The target was an ECF-subfamily RNA polymerase sigma-70 factor from Bacteroidota.

Target sequence, possibly a single domain: MKDQFLKLIAENQGLIYKVCNMYCNNKLDKEDLFQDIVLQLWRSYPVFKGDSKVSTWMYRIAINNAITRLRKETRREKFAGLDDEAFHVAAAGNDNVDEDIAQMYEAIKKLTEVERALTMLYMDDCSYKEIAEILGLSESNVGFKLNRIKAKLRTLINIG

Starting nanobody, numbered sequentially along the chain: QVQLVESGGGLVQPGRSLRLSCAASGYDDFYYVMAWYRQAPGKQRELVASITSNGDIYYADSVKGRFTISRDNGKNTVYLQMNSLKPEDTAVYYCNVANEGYWGQGTQVTVSS

This is the structural model for those sequences.
């Protein structure tokens, strides 16, 4: 079981990096989140029967963990007098990303944690059915939310 | 992006040893799993060994007991010590540090009598 799990992680870890890059702004936070996701995947592995795609199972756990972590950090920042302004891309965002991609990435990071997940999955060519399955939403709710997100992103990018 | 530089391959006789190394550099310098794959002519690429940043290791059955993977987290470098080499180990060996779709040129290992 452990060898099978380690092989599965090695072969699919890029998905976990996508989630970490979307929800974390520095190397230490990315490393911590990645390790937490792997631990949660390991804990759920004995009951994963392959009834869904590996990617669906992994996305569900990774995204839920990332959102839970982000919500906890936001509460701590409010108690300490910090706000979301400290949430920046200094360690992850080197200057080799072109300006249009950087604008899109910055706009996506201004979305709510759930909206960010929807956007990431949509950009990864997940179907509405797959997104609904991963996020625990109805397909109609996915469509409704994505339409609102597209409008919000157009506003955030066009202001620049 | 990520640059992967594999080295240490060569032509050796059966029973001999080689040590492969791979340095990863680029945009992100955190890599949780570092892995070695190999691809023989006409075969699919296969996972040989992997090691996590906290030291958990996987080996394919065909190399268990003969190969040892290790890493230097400070240098983002992964190593593969290959002992008791067999002709069936002949392949191009690639390292991989993420599913980012980049594979380097690899390093050729040839084991022939």
């Amino acid at each position: 079981m452990k060898d099978q799990f380690l092989k599965l992680i090695a072969e699919n870890q890029g998905l976990i990096y996508k989630v970490c890059n979307m929800y974390c702004n520095n190397k230490l936070d990315k490393e911590d989140l990645f390790q937490d996701i792997v631990l949660q995947l390991w804990r759920s592995y004995p009951v994963f029967k392959g009834d869904s795609k590996v990617s669906t199972w992994m996305y569900r756990i990774a995204i839920n963990n990332a959102i839970t972590r982000l919500r906890k950090e936001t509460r701590r920042e409010k108690f300490a007098g910090l706000d979301d302004e400290a949430f920046h891309v200094a360690a992850a965002g080197n200057d080799n990303v072109d300006e249009d991609i950087a604008q899109m990435y910055e706009a996506i990071k201004k979305l709510t944690e759930v909206e960010r997940a929807l956007t990431m999955l949509y950009m990864d060519d997940c179907s509405y059915k797959e997104i609904a399955e991963i996020l625990g939403l109805s397909e109609s709710n996915v469509g409704f939310k994505l339409n609102r997100i597209k409008a919000k992103l157009r506003t955030l990018i066009n202001i620049g | 992006q990520v640059q992967l530089v594999e080295s240490g391959g060569g032509l050796v006789q059966p029973g001999r040893s080689l040590r492969l190394s791979c340095a990863a550099s680029g945009y992100d310098d955190f890599y949780y799993v570092m892995a070695w794959y190999r691809q023989a002519p006409g075969k699919q690429r296969e996972l040989v060994a992997s090691i996590t940043s906290n030291g958990d290791i996987y080996y394919a059955d065909s190399v268990k007991g003969r190969f040892t993977i290790s890493r230097d987290n400070g240098k983002n470098t992964v190593y593969l010590q290959m002992n008791s080499l067999k002709p069936e180990d002949t392949a191009v060996y690639y390292c991989n540090v993420a599913n980012e779709g980049y594979w380097g040129q690899g390093t050729q290992v040839t084991v022939s009598s």

Nothing was measured: every structure and every effect on binding was a model's prediction.

## Trial 1: positions 33 and 57

The edits were Val33 to Thr in CDR1 and Ile57 to Pro in CDR2. Val33 had packed against target Ala10 and Gln13, with a backbone hydrogen bond to the latter; Ile57 grazed target Asp3 and Leu6. The pair was a large predicted loss for binding, leaving no reliable pose. Threonine's polarity or proline's backbone constraint could have been responsible. The starting design remained the reference, the best so far.

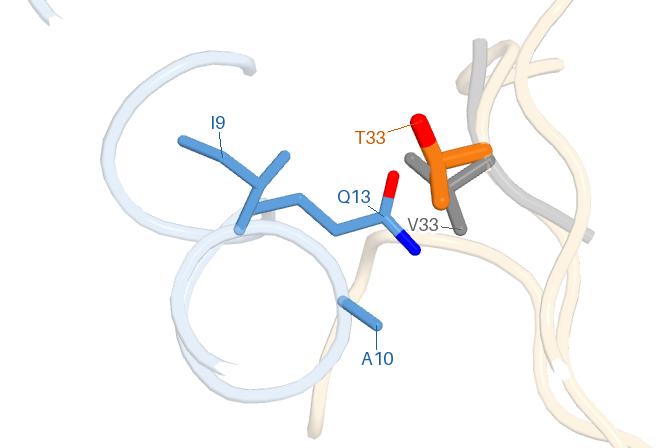
Val33 to Thr overlaid on the earlier pose near target Ile9, Ala10 and Gln13, with the old side chain gray, the new orange and target residues blue. Dashes in these pictures mark polar contacts in a single prediction; a bond that most other predictions lack is treated as absent in the text.

## Trial 2: positions 27, 30, 32 and 99

This trial combined Tyr27 to Asn, Phe30 to Lys, Tyr32 to Lys and, in CDR3, Asn99 to Asp. Only Phe30 and Tyr32 had made steady contacts, together covering target Tyr17, Lys27, Glu31, Phe34, Gln35 and Val38. The complex was predicted to form far less readily, and could not be modelled with confidence. Replacing aromatic rings with charges on a partly hydrophobic surface was a plausible cause.

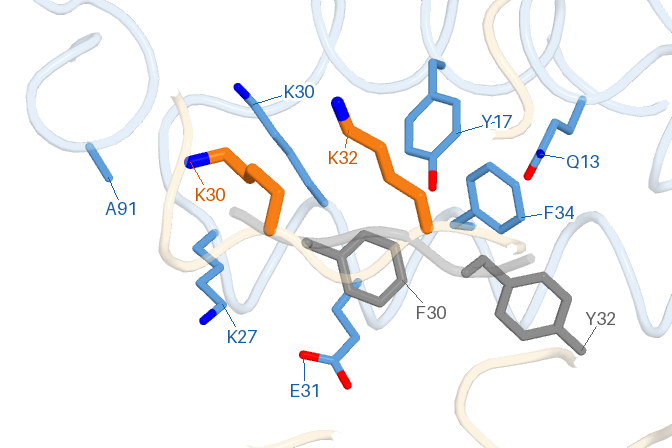
Phe30 to Lys and Tyr32 to Lys overlaid on the earlier pose near target Tyr17, Glu31 and Phe34.

## Trial 3: positions 29 and 100

The edits were Asp29 to Asn and Glu100 to Asp. Asp29 had brushed target Lys27, while Glu100 had no lasting partner. Together they shifted predicted binding favorably, and the variant became the reference. Contacts at both positions were unchanged and did not explain the gain.

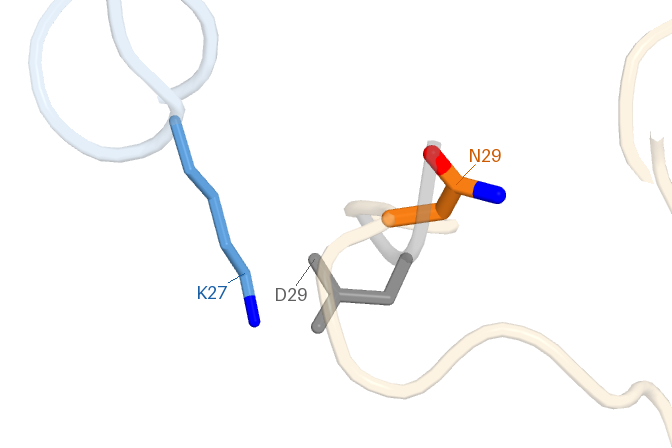
Asp29 to Asn beside target Lys27.

## Trial 4: positions 33 and 56

Val33 to Ile came with Asp56 to Tyr. Val33 had rested on target Ala10 and Gln13; Asp56, in CDR2, lay against target Leu6 and formed a salt bridge with target Lys2. Predicted binding weakened sharply, and no dependable pose emerged. Tyrosine could not preserve that charge pair, although crowding by isoleucine might also have mattered.

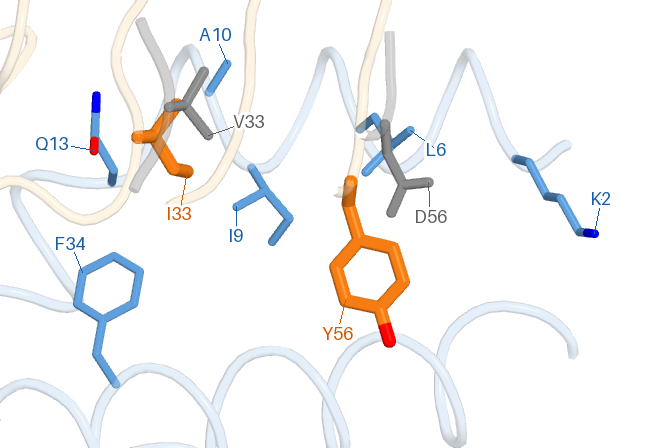
Val33 to Ile and Asp56 to Tyr near target Lys2, Leu6, Ala10 and Gln13.

## Trial 5: position 32

The sole edit was Tyr32 to Ile. Tyr32 had packed on target Ile9, Phe34 and Val38, its backbone hydrogen-bonded to target Tyr17. Computed affinity fell steeply relative to the reference, and the binder's placement became uncertain. Hydrophobicity alone was apparently insufficient: a short, branched chain probably could not fill the space occupied by a flat ring.

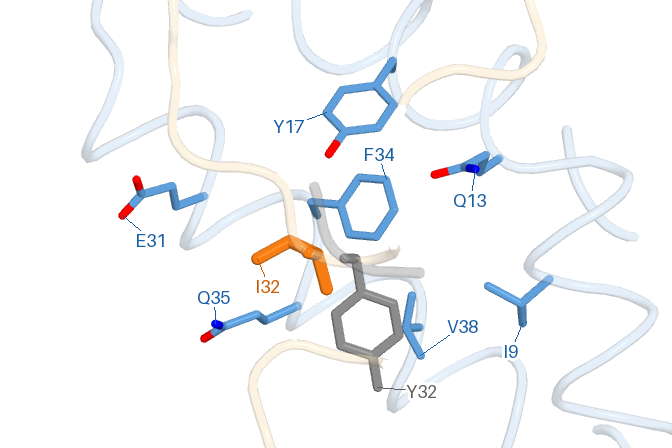
Tyr32 to Ile among target Ile9, Tyr17, Phe34 and Val38.

## Trial 6: position 32

Tyr32 to Phe removed just the hydroxyl from the ring lying against target Ile9, Phe34 and Val38. This was a predicted loss for binding. Phe32 kept the backbone bond to target Tyr17 and the packing on Phe34 and Val38, but no longer reached Ile9. In this setting, the smaller side chain may have filled the patch less completely.

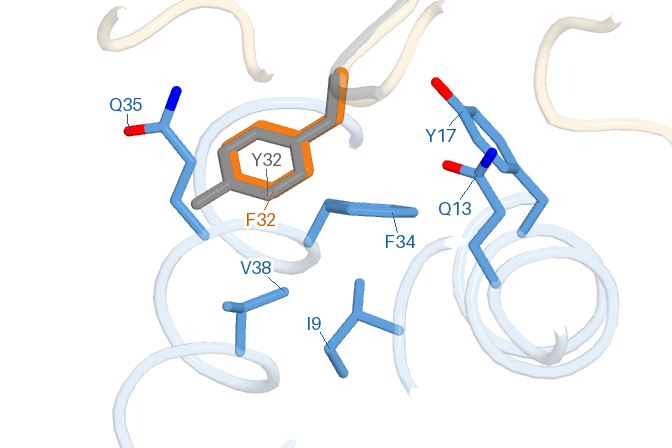
Tyr32 to Phe among target Ile9, Tyr17, Phe34 and Val38.

## Trial 7: positions 28 and 29

Asp28 to Asn and Asn29 to Leu altered CDR1 residues that had only skimmed target Lys27. The complex was expected to form much less readily, and no trustworthy pose was found. Such faint contacts did not account for this; an altered loop shape was one possibility.

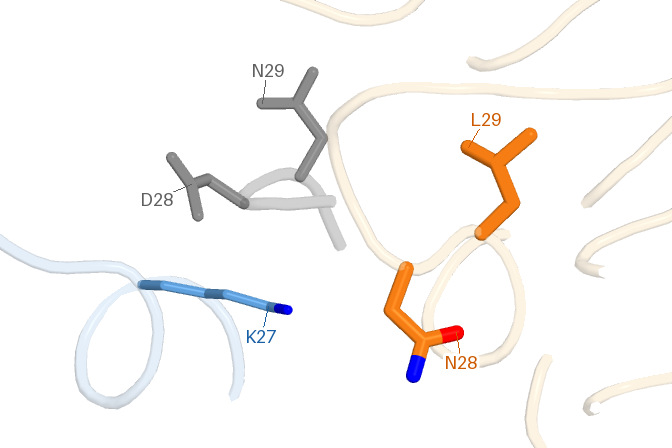
Asp28 to Asn and Asn29 to Leu overlaid on the earlier pose beside target Lys27.

## Trial 8: position 31

Tyr31 to Leu replaced a CDR1 ring that had made only glancing contact with target Tyr17. The edit moved predicted binding in a favorable direction and entered the reference. Leu31 stayed equally peripheral, but binder Asn29 now packed on Tyr17. The benefit may therefore have been indirect, with the smaller residue letting the loop settle closer.

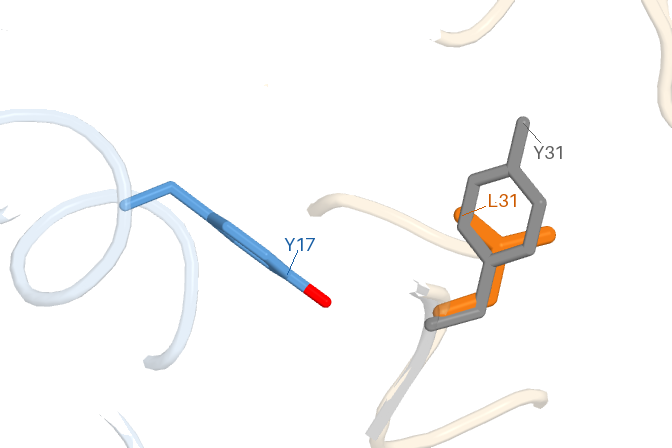
Tyr31 to Leu beside target Tyr17.

## Trial 9: positions 30 and 58

Phe30 to Ser was paired with Tyr58 to Arg. Phe30 had packed on target Glu31 and Phe34, with a backbone bond to target Tyr17; Tyr58, in CDR2, covered target Asp3 and Lys7. Modelled binding weakened greatly, with no convincing pose. Serine probably left a gap, and arginine may have been repelled by Lys7.

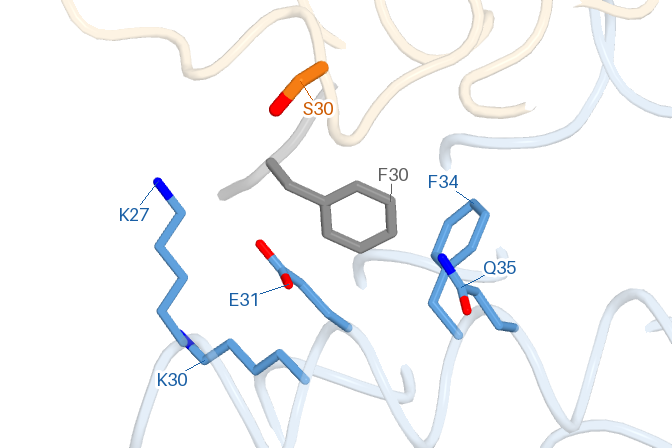
Phe30 to Ser overlaid on the earlier pose near target Glu31, Phe34 and Gln35.

## Trial 10: positions 31 and 50

The edits were Leu31 to Ile and, in CDR2, Ser50 to Gln. Leu31 had grazed target Tyr17, and Ser50 target Leu6 and Ala10. Predicted affinity dropped far below that of the reference, and the pose was unresolved. Glutamine may have been too long to fit against the target helix, or isoleucine's branching may have disturbed CDR1.

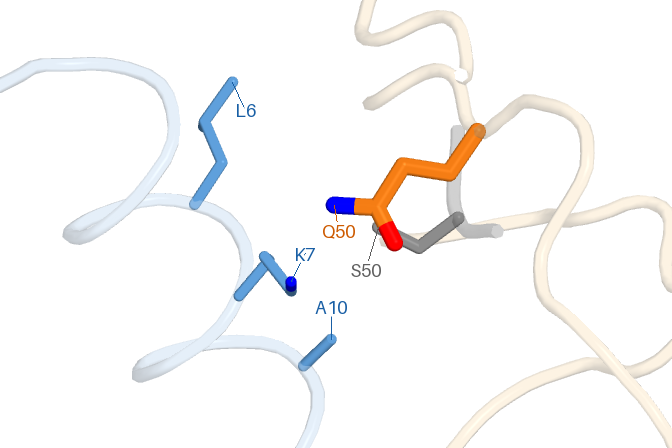
Ser50 to Gln near target Leu6, Lys7 and Ala10.

## Trial 11: positions 31 and 57

Leu31 to Gln and Ile57 to Lys changed residues at the fringe, beside target Tyr17 and target Asp3 and Leu6, respectively. The combination was a heavy predicted loss for binding, without a credible pose. The sparse contacts offered little explanation, though either hydrophobic residue might have supported the binder's own structure.

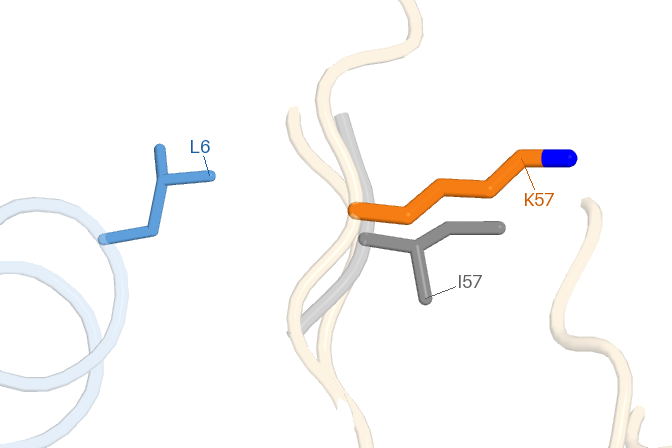
Ile57 to Lys beside target Leu6.

## Trial 12: positions 32, 33, 50 and 99

This trial combined Tyr32 to Phe, Val33 to Leu, Ser50 to Ala and Asn99 to Asp. On the target, Tyr32 had contacted Ile9, Tyr17, Phe34 and Val38; Val33 had met Ala10 and Gln13; Ser50 had brushed Leu6 and Ala10; and Asn99 had hydrogen-bonded to the Glu11 backbone. The complex was predicted to form more readily, and all four edits entered the reference.

Phe32 retained tyrosine's contacts, including Ile9. Leu33 packed on Ile9 and Ala10 and kept its backbone bond to Gln13, while Ala50 made no steady contact. Asp99 nestled against target Asn12, Gln13 and Gly14, hydrogen-bonding to their backbone, a suitable role for a carboxylate that accepts bonds from amide groups. Binder Asp56 and Tyr58 also gained packing on target Lys2 and Leu6, respectively.

No edit could be credited alone. Since Tyr32 to Phe had been unfavorable by itself, its companions probably offset that cost or changed the fit around the ring.

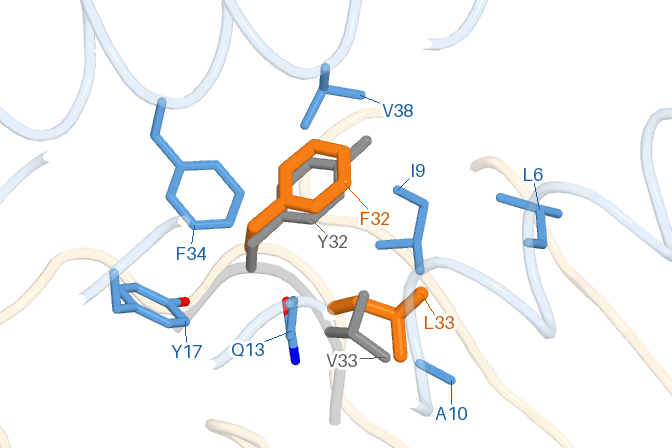
Tyr32 to Phe and Val33 to Leu among target Ile9, Ala10, Gln13, Phe34 and Val38.

## Trial 13: position 58

Tyr58 to Val shortened a side chain lying across target Asp3, Leu6 and Lys7. It shifted predicted binding unfavorably. Val58 touched the same residues, but binder Val97 lost its backbone hydrogen bond to target Gln13. The broad ring may have steadied the binder's orientation, with effects reaching CDR3.

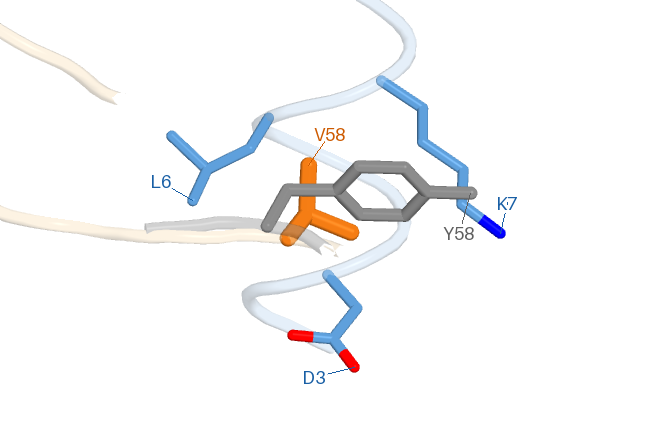
Tyr58 to Val against target Asp3, Leu6 and Lys7.

## Trial 14: positions 30 and 58

Phe30 to Arg accompanied Tyr58 to Lys. Phe30 had contacted target Tyr17, Glu31 and Gln35, and Tyr58 target Asp3, Leu6 and Lys7. Binding was predicted to weaken severely, and no pose was well supported. Although acidic partners lay nearby, so did target Lys7 and Lys27, and flexible cations probably replaced ring packing poorly.

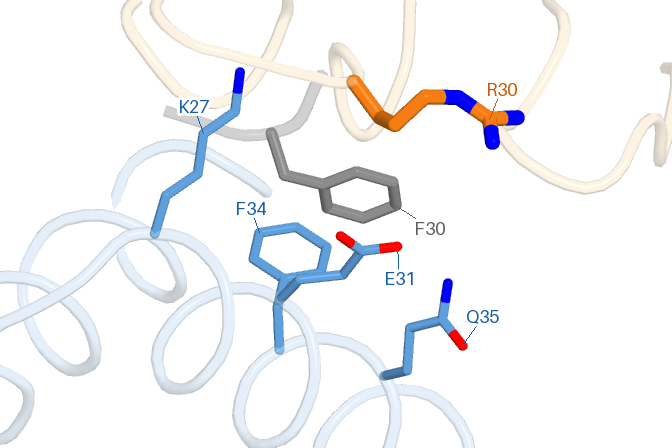
Phe30 to Arg overlaid on the earlier pose near target Lys27, Glu31, Phe34 and Gln35.

## Trial 15: positions 28, 29, 32 and 57

The edits were Asp28 to Asn, Asn29 to Leu, Phe32 to Tyr and Ile57 to Thr. Asp28 had sat near the like charge of target Asp95, while Asn29 packed on target Tyr17 and hydrogen-bonded to target Asn21. Phe32 had occupied the target's Ile9, Phe34 and Val38 patch, and Ile57 grazed target Asp3 and Leu6. Expected affinity decreased greatly against the reference, leaving the binding mode undefined. Losing the Asn21 bond may have contributed, but the same edits at 28 and 29 had fared poorly before that bond appeared, again suggesting loop shape.

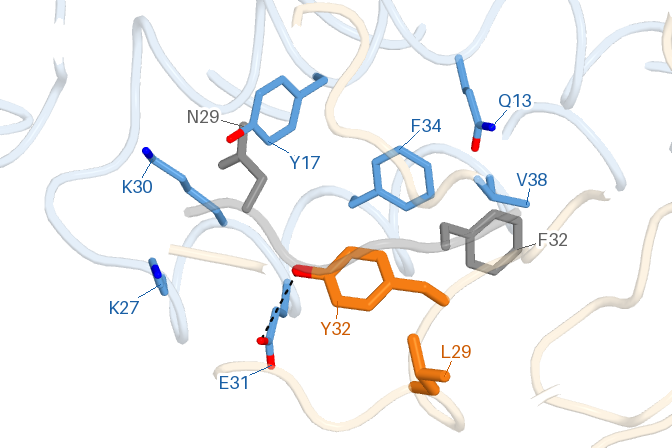
Phe32 to Tyr and Asn29 to Leu near target Tyr17, Lys27, Phe34 and Val38.

## What the predictions favored

The best design came from trial 12 and carried the edits of trials 3 and 8. Its interface was confidently modelled, and its predicted binding was far better than at the start.

Final sequence: QVQLVESGGGLVQPGRSLRLSCAASGYDNFLFLMAWYRQAPGKQRELVAAITSNGDIYYADSVKGRFTISRDNGKNTVYLQMNSLKPEDTAVYYCNVADDGYWGQGTQVTVSS

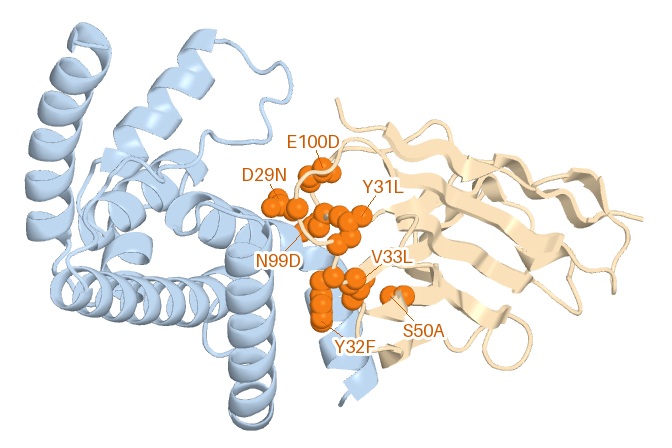
The final complex, with the target pale blue, the binder pale orange and side chains differing from the start as orange spheres.

In CDR1, the predictions favored aromatic rings at binder position 30, against target Glu31 and Gln35, and at 32, against target Ile9, Phe34 and Val38. Both used their backbones to bond with target Tyr17. The best design also placed Leu33 on target Ile9 and Ala10, Asn29 against target Tyr17 and Asn21, and leucine rather than tyrosine at 31.

Along the target's first helix, the favored arrangement had binder Tyr58 across Asp3, Leu6 and Lys7, Leu47 on Lys7, and salt bridges from binder Asp56 to Lys2 and binder Lys64 to Asp3. In CDR3, the Val97 backbone bonded to target Gln13, and Asp99 to the backbone around it.

The clearest edits to avoid were aliphatic replacements for the rings: isoleucine at 32 and valine at 58. Positive charges at 30, 32 or 58, glutamine at 50, and replacement of Asp28, Asn29, Asp56 or Ile57 also accompanied large predicted losses, though only in combination with other edits.